User: The target is a NIPSNAP domain-containing protein from Paenibacillus, or possibly one domain of it.

Target sequence: MEIKVFIEYKIISEKRDMFMQLLPDLKQNAAEHGGREYKIYEGTDQPNLIVEEFLLQDIERYQMIKAERLNPDSPFWSKHHEHIAGGADKLHIWAFKALE

Starting design, a 68-residue minibinder: NMTRKQIRLKTKVFLSQLRRVRARGAAAGGGAAAEAEADVRKAIKAYRKQMRKEISDEELDRLMAELQ

Here is the predicted structure of the unmutated complex.
């Protein structure tokens, strides 16, 4: 059963332009885990609040990508955390199964 | 414990991340390429430490060479 993943964080205002350079890599990472329908948004009520969403095939893939995104020893994701206000502790990740 | 399929996928994704780090260093100019290589070396050491619970260093090196 497919899983819908959401990833939410607020970026540091001064690092916004550097963060924007990572967008292709964020999409490609989801695709490498088999992710589909990747989209990334910024809040209309909260500037710099970022939400990523995509579909994954199962909970196993979700647990893998969640652990990877939170790994402080990852060469790419440790750099991504530097753009997040509050760092990796404020990188929020969860997933849902469709009820209908 | 991770399955062999999970280890292979995780390692494939890890190698892709190293490639992206190198590509950004090459594009940025100045000393960035050397800095990227140092980051890659540190990341490989950390990845080996993380994966020792699952496979030996020798098996991991063989897998990374295969996936390159």
């Amino acid at each position: 059963m497919e899983i819908k993943v959401f990833i939410e964080y607020k970026i540091i205002s001064e690092k916004r332009d550097m963060f924007m350079q990572l967008l292709p890599d964020l999409k490609q990472n989801a695709a490498e885990h088999g992710g589909r329908e990747y989209k990334i948004y910024e809040g209309t009520d909260q500037p710099n609040l970022i939400v990523e969403e995509f579909l994954l095939q199962d909970i196993e893939r979700y647990q893998m990508i969640k652990a990877e995104r939170l790994n402080p020893d990852s060469p790419f994701w440790s750099k991504h955390h530097e753009h997040i206000a509050g760092g990796a502790d404020k990188l929020h990740i969860w997933a849902f199964k469709a009820l209908e | 414990n991770m399955t062999r399929k999970q280890i292979r996928l995780k390692t494939k994704v890890f190698l892709s991340q190293l490639r992206r780090v190198r590509a950004r260093g090459a594009a940025a100019g100045g000393g960035a390429a050397a800095e990227a290589e140092a980051d890659v070396r540190k990341a490989i050491k950390a990845y080996r430490k993380q994966m020792r619970k699952e496979i030996s260093d020798e098996e991991l090196d063989r897998l990374m060479a295969e996936l390159q």

Where do they meet?

Model: The site is mostly helical. It includes the target's acidic D25 and E32, a stretch around E60, R61 and M64, and nonpolar P75 and F76. The binder's first helix supplies most contacts, while its second lies beside target P75. All structures and binding effects here are computed predictions, so they may be mistaken.

User: Each candidate alters the working design, the best binder so far. What does R20M do?

Model: Binder R20, in the first helix, rests against target D25 and forms a salt bridge with E32. With methionine, predicted binding is reduced, and the binder has no reliable placement. A neutral side chain probably suits this acidic patch less well.

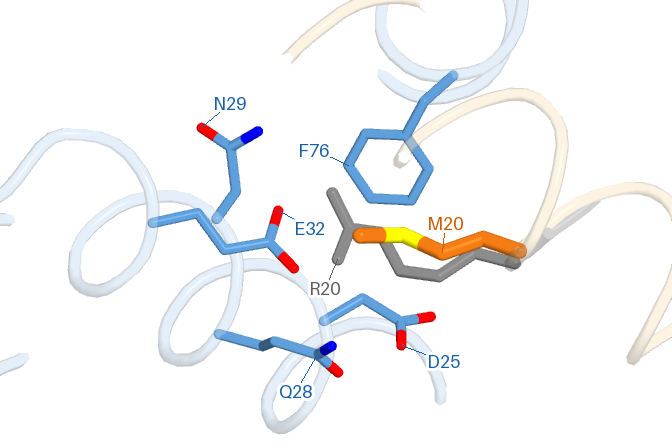
R20M near target D25, E32 and F76, with the old side chain gray, the new one orange and target residues blue. These views use one predicted model apiece and draw its polar contacts as dashes; the text follows the consensus of the predictions, so the two can differ.

User: And Q17N, a turn earlier?

Model: Binder Q17 hydrogen-bonds to target E68 and S74 and leans on F76. Predicted affinity rises, so N17 enters the working design. Asparagine keeps the E68 and F76 contacts but loses S74, while binder R20 and V21 now reach target F76. The shorter amide may let the helix settle closer around that ring.

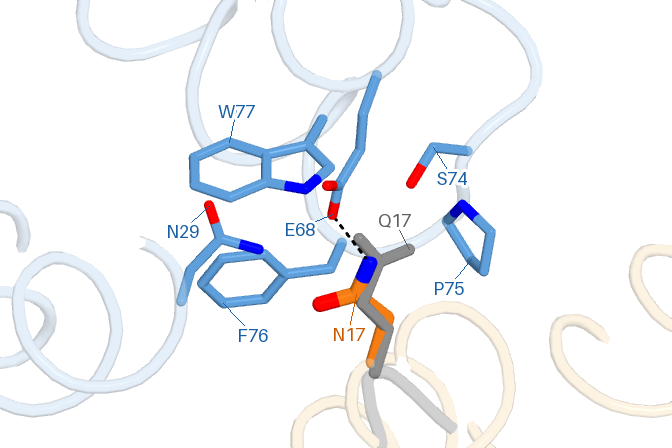
Q17N with target E68, S74 and F76.

User: What about R20K?

Model: Binder R20 now forms salt bridges with target D25 and E32, hydrogen-bonds to Q28, and touches N29 and F76. Lysine makes predicted affinity fall sharply, leaving the binding geometry uncertain. The charge is retained, so this design may depend on arginine's broader, branched tip.

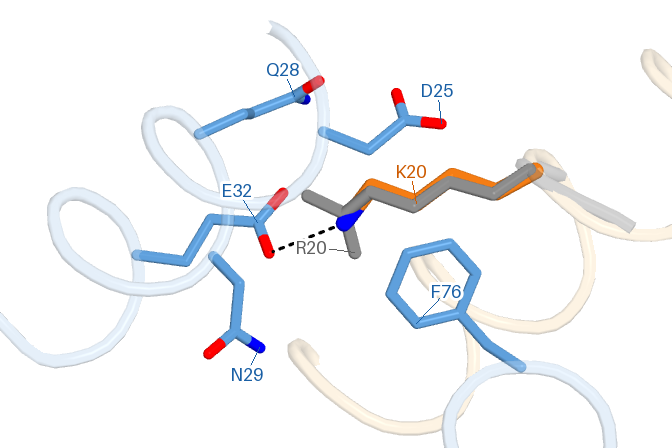
R20K among target D25, Q28, N29, E32 and F76.

User: How does R24E fare?

Model: Further along the first helix, binder R24 pairs with target D25, touches L22 and hydrogen-bonds to the backbone of Q21. Predicted binding is greatly reduced, and no dependable complex emerges. Glutamate would put a negative charge beside target D25, probably turning attraction into repulsion.

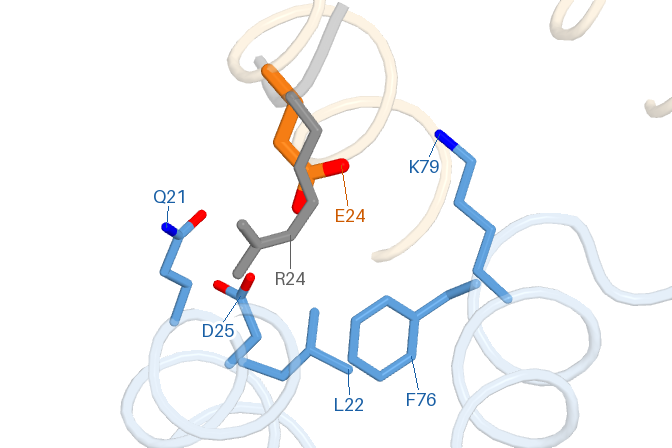
R24E beside target Q21, L22 and D25.

User: Suppose K10R and N17Q come together?

Model: Binder K10 only grazes target M64, while N17 bonds to target E68 and lies against F76. The pair brings a large fall in predicted affinity, with no trustworthy arrangement. Restoring glutamine plausibly undoes the earlier gain, but arginine's share cannot be separated out.

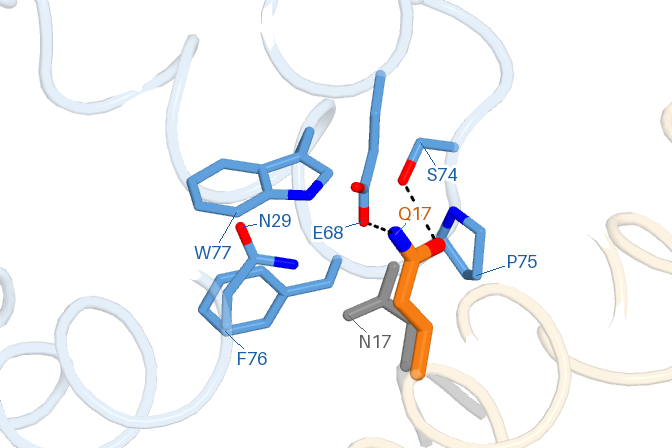
N17Q near target E68, S74 and F76.

User: What happens with N17M plus V21W?

Model: Binder N17 has those same partners, and V21 sits against target P75 and F76. Predicted binding is reduced. Both new side chains keep the nonpolar contacts, and binder D39 gains a salt bridge to target K79. However, the bond to target E68 disappears, binder R20 stops nestling against target D25 and F76, and binder R24 loses its bond to target Q21. Extra bulk may displace the helix, though either change could be responsible.

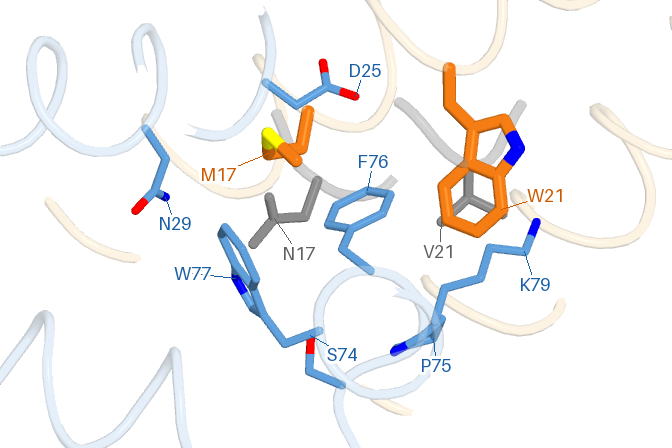
N17M and V21W by target D25, P75 and F76.

User: Over on the second helix, what does A43Y do?

Model: Binder A43 rests on target P75. Predicted affinity falls steeply with tyrosine, and the binder's position becomes unclear. There is probably too little room for a ring so near the proline.

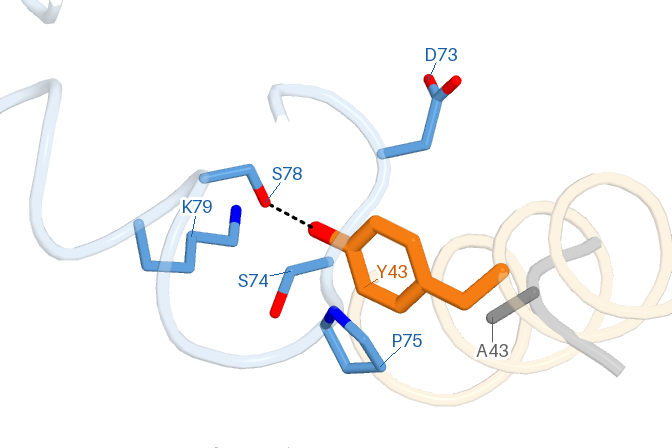
A43Y facing target D73, S74 and P75.

User: And V21S?

Model: Binder V21 covers part of target P75 and F76. Here predicted binding is strongly reduced, without a convincing docked structure. Small, polar serine is likely a poor substitute for valine's branched hydrocarbon against these rings.

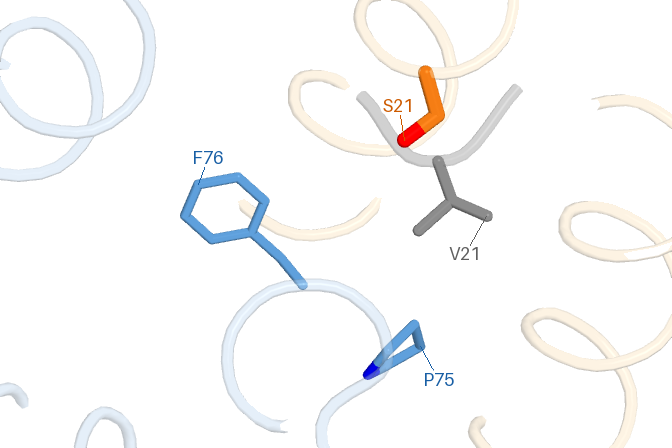
V21S next to target P75 and F76.

User: What comes of D39L?

Model: Binder D39, in the second helix, only brushes target P75. Predicted affinity falls a long way, and the complex cannot be placed with confidence. So faint a contact doesn't explain that. Aspartate does pair with target K79 in some designs, including the start, so its charge may matter.

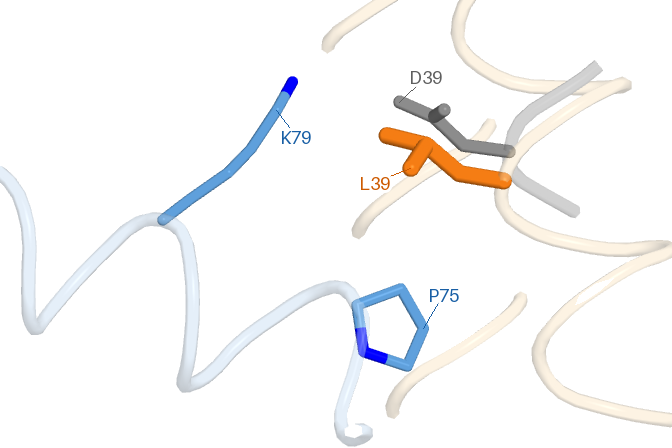
D39L near target P75 and K79.

User: What about Q6F, near the start of the first helix?

Model: Binder Q6 hydrogen-bonds to target E60 and lies along E60 and M64. With phenylalanine, predicted binding is reduced and the placement is uncertain. A rigid ring may fit this surface less well than a flexible chain.

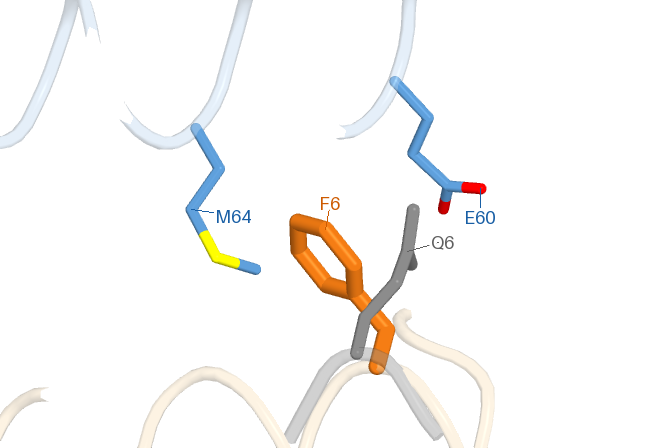
Q6F with target E60 and M64.

User: How about R24Y?

Model: Binder R24 still engages target L22, D25 and the Q21 backbone. Predicted affinity rises substantially, and Y24 joins the working design. Yet tyrosine holds no consistent target contact in this candidate, so the contacts leave the gain unexplained. A positive charge here appears dispensable.

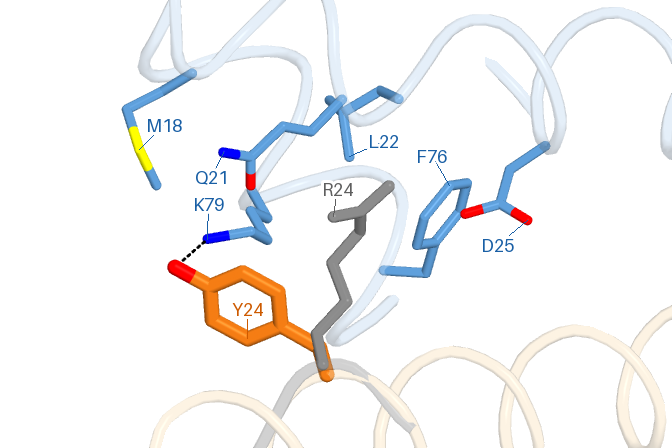
R24Y among target Q21, L22, D25 and F76.

User: With Y24 present, what does R20K do?

Model: Binder R20 bridges to target D25 and E32, bonds to Q28 and touches F76. Predicted binding is reduced, though less severely than before. Lysine still lies against D25 and F76 and pairs with E32, but the D25 salt bridge and Q28 bond are gone. Its smaller tip probably serves fewer partners at once.

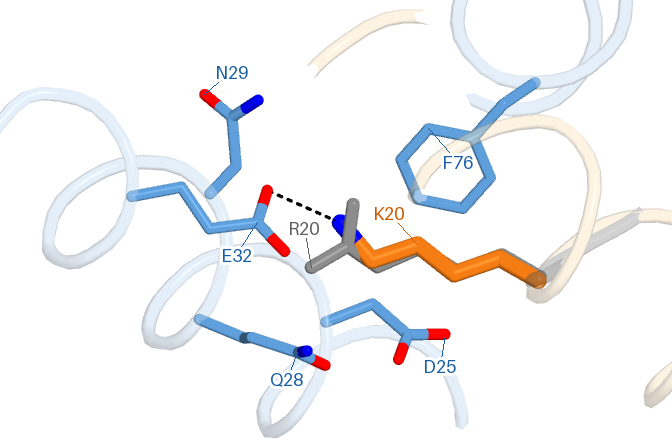
R20K with target D25, Q28, E32 and F76.

User: And Q6M together with K10S?

Model: At this stage binder Q6 contacts only target M64, which binder K10 just skims. Predicted binding is improved, and both changes are carried forward. M6 stretches across target E60, R61 and M64, S10 settles against M64, and binder V13 gains contact with target E32. A flexible nonpolar chain with a smaller neighbor may allow a closer fit, but neither change can be credited alone.

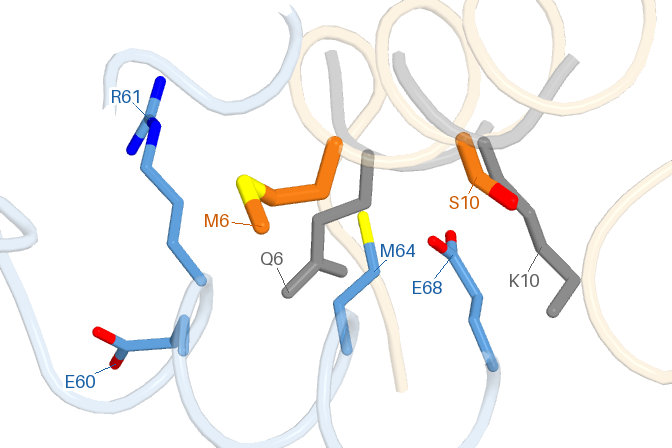
Q6M and K10S around target E60, R61 and M64.

User: What does R20K do in this background?

Model: Binder R20 retains its links to target D25, Q28, E32 and F76. This time predicted binding is essentially unchanged, and the working design keeps arginine. Lysine again gives up the D25 salt bridge and Q28 bond, while binder D39 gains contact with target P75. Better support elsewhere may make arginine's extra interactions less necessary.

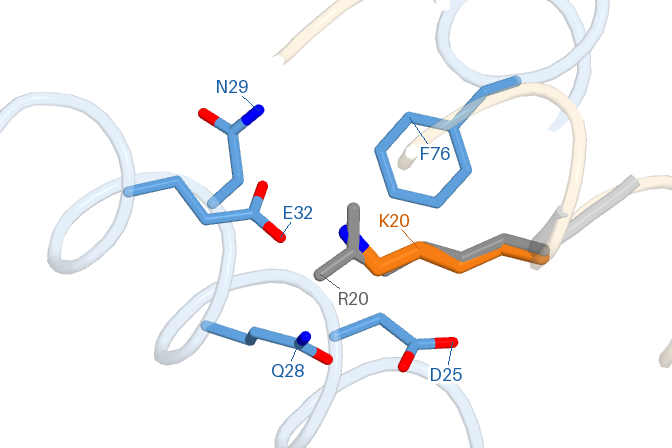
R20K beside target D25, Q28, E32 and F76.

User: What is the effect of L9Q?

Model: Binder L9, in the first helix, nestles against target R61 and M64. Predicted affinity falls heavily. Glutamine hydrogen-bonds to target R61 and the backbone of E32 and H33, and binder M2 and N17 pick up contacts too. But position 9 leaves target M64, as does binder S10, and binder M6 loses target R61. The new polar bonds apparently cannot repay the lost nonpolar fit.

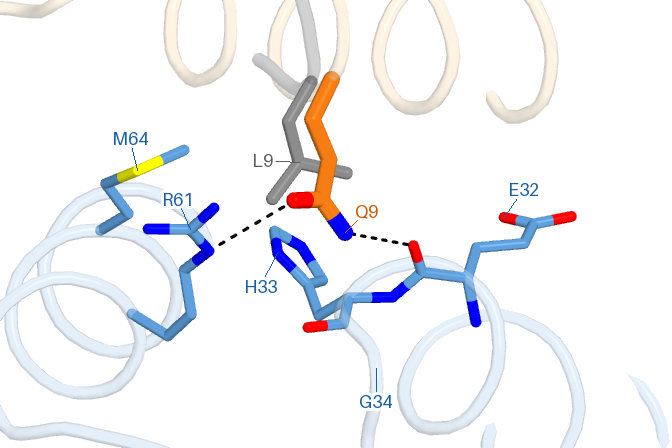
L9Q among target E32, H33, R61 and M64.

User: And N17A?

Model: In the working design, binder N17 now contacts just target F76. Predicted binding is much reduced with alanine, and no well-defined complex appears. A methyl group may be too small to fill the space beside the ring.

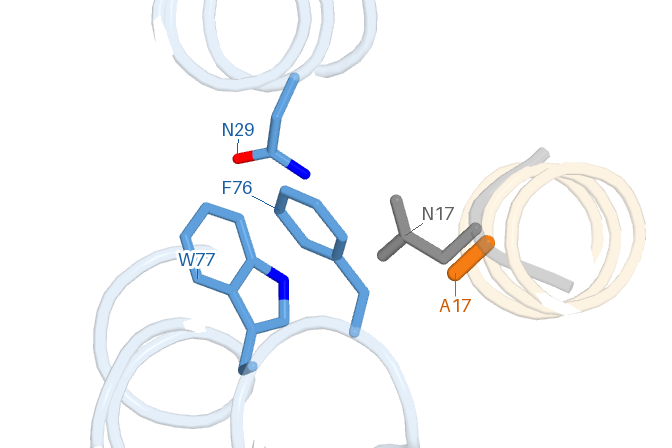
N17A near target N29, F76 and W77.

User: How does A43G fare?

Model: Binder A43 still sits against target P75. Predicted affinity rises, so the working design takes G43. Glycine makes only glancing contact with target D73 and P75. Removing the methyl may let the second helix approach more closely, which would also fit the result with tyrosine.

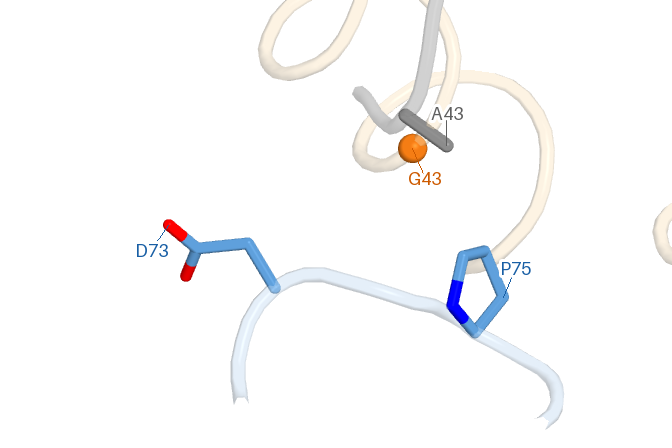
A43G facing target D73 and P75.

User: And N17G?

Model: Binder N17 lies against target F76. The fall in predicted affinity is large. Glycine scarcely reaches the ring, and binder Y24, which by now also touches it, loses that contact while gaining a bond to the target's Q21 backbone. As with alanine, a gap probably opens, and glycine may also loosen the helix.

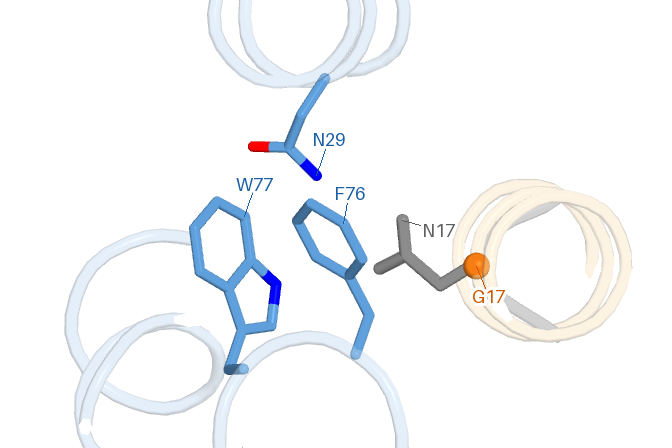
N17G near target N29, F76 and W77.

User: Which design comes out best overall?

Model: The one carrying Q6M, K10S, Q17N, R24Y and A43G. Its predicted binding is greatly improved over the start, and its interface is modelled with confidence. In this complex, binder Y24 lies against target L22 and F76 and hydrogen-bonds to D25, while binder A46 meets target D73.

Its sequence: NMTRKMIRLSTKVFLSNLRRVRAYGAAAGGGAAAEAEADVRKGIKAYRKQMRKEISDEELDRLMAELQ

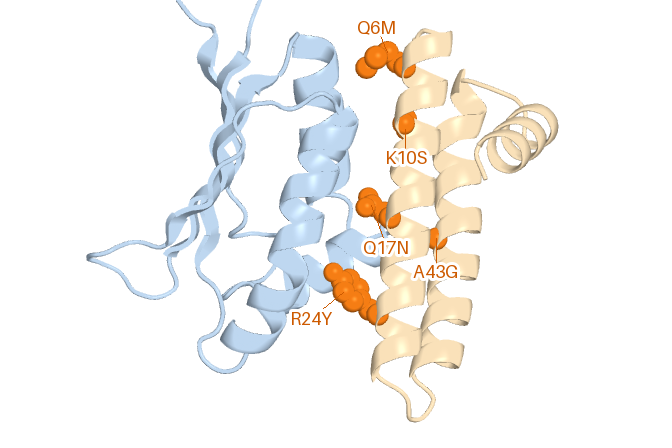
The whole final complex, with the target pale blue, the binder pale orange and side chains that differ from the start as orange spheres.

User: So what does this target want from a binder?

Model: The predictions favor a helix that fits closely around target F76 and M64, with a positive charge reaching the acidic patch between them.

Around target F76, they favor binder N17, nonpolar V21 and aromatic Y24. Asparagine appears to be the best size at 17: glutamine does less well, and alanine and glycine do far worse. Serine at 21 and glutamate at 24 are worth avoiding.

Around target M64, they favor nonpolar L9 on the binder, with M6 and S10 supported as a pair. Glutamine at 9 and phenylalanine at 6 both lower predicted affinity.

For target D25 and E32, the most dependable partner is binder R20, with lysine matching it only in a more developed design. Nearby, binder S16 bonds to target E32, and V13 rests on E32 and H33, though neither is varied.

On the second helix, facing target P75, the predictions favor aspartate over leucine at 39 and as little bulk as possible at 43.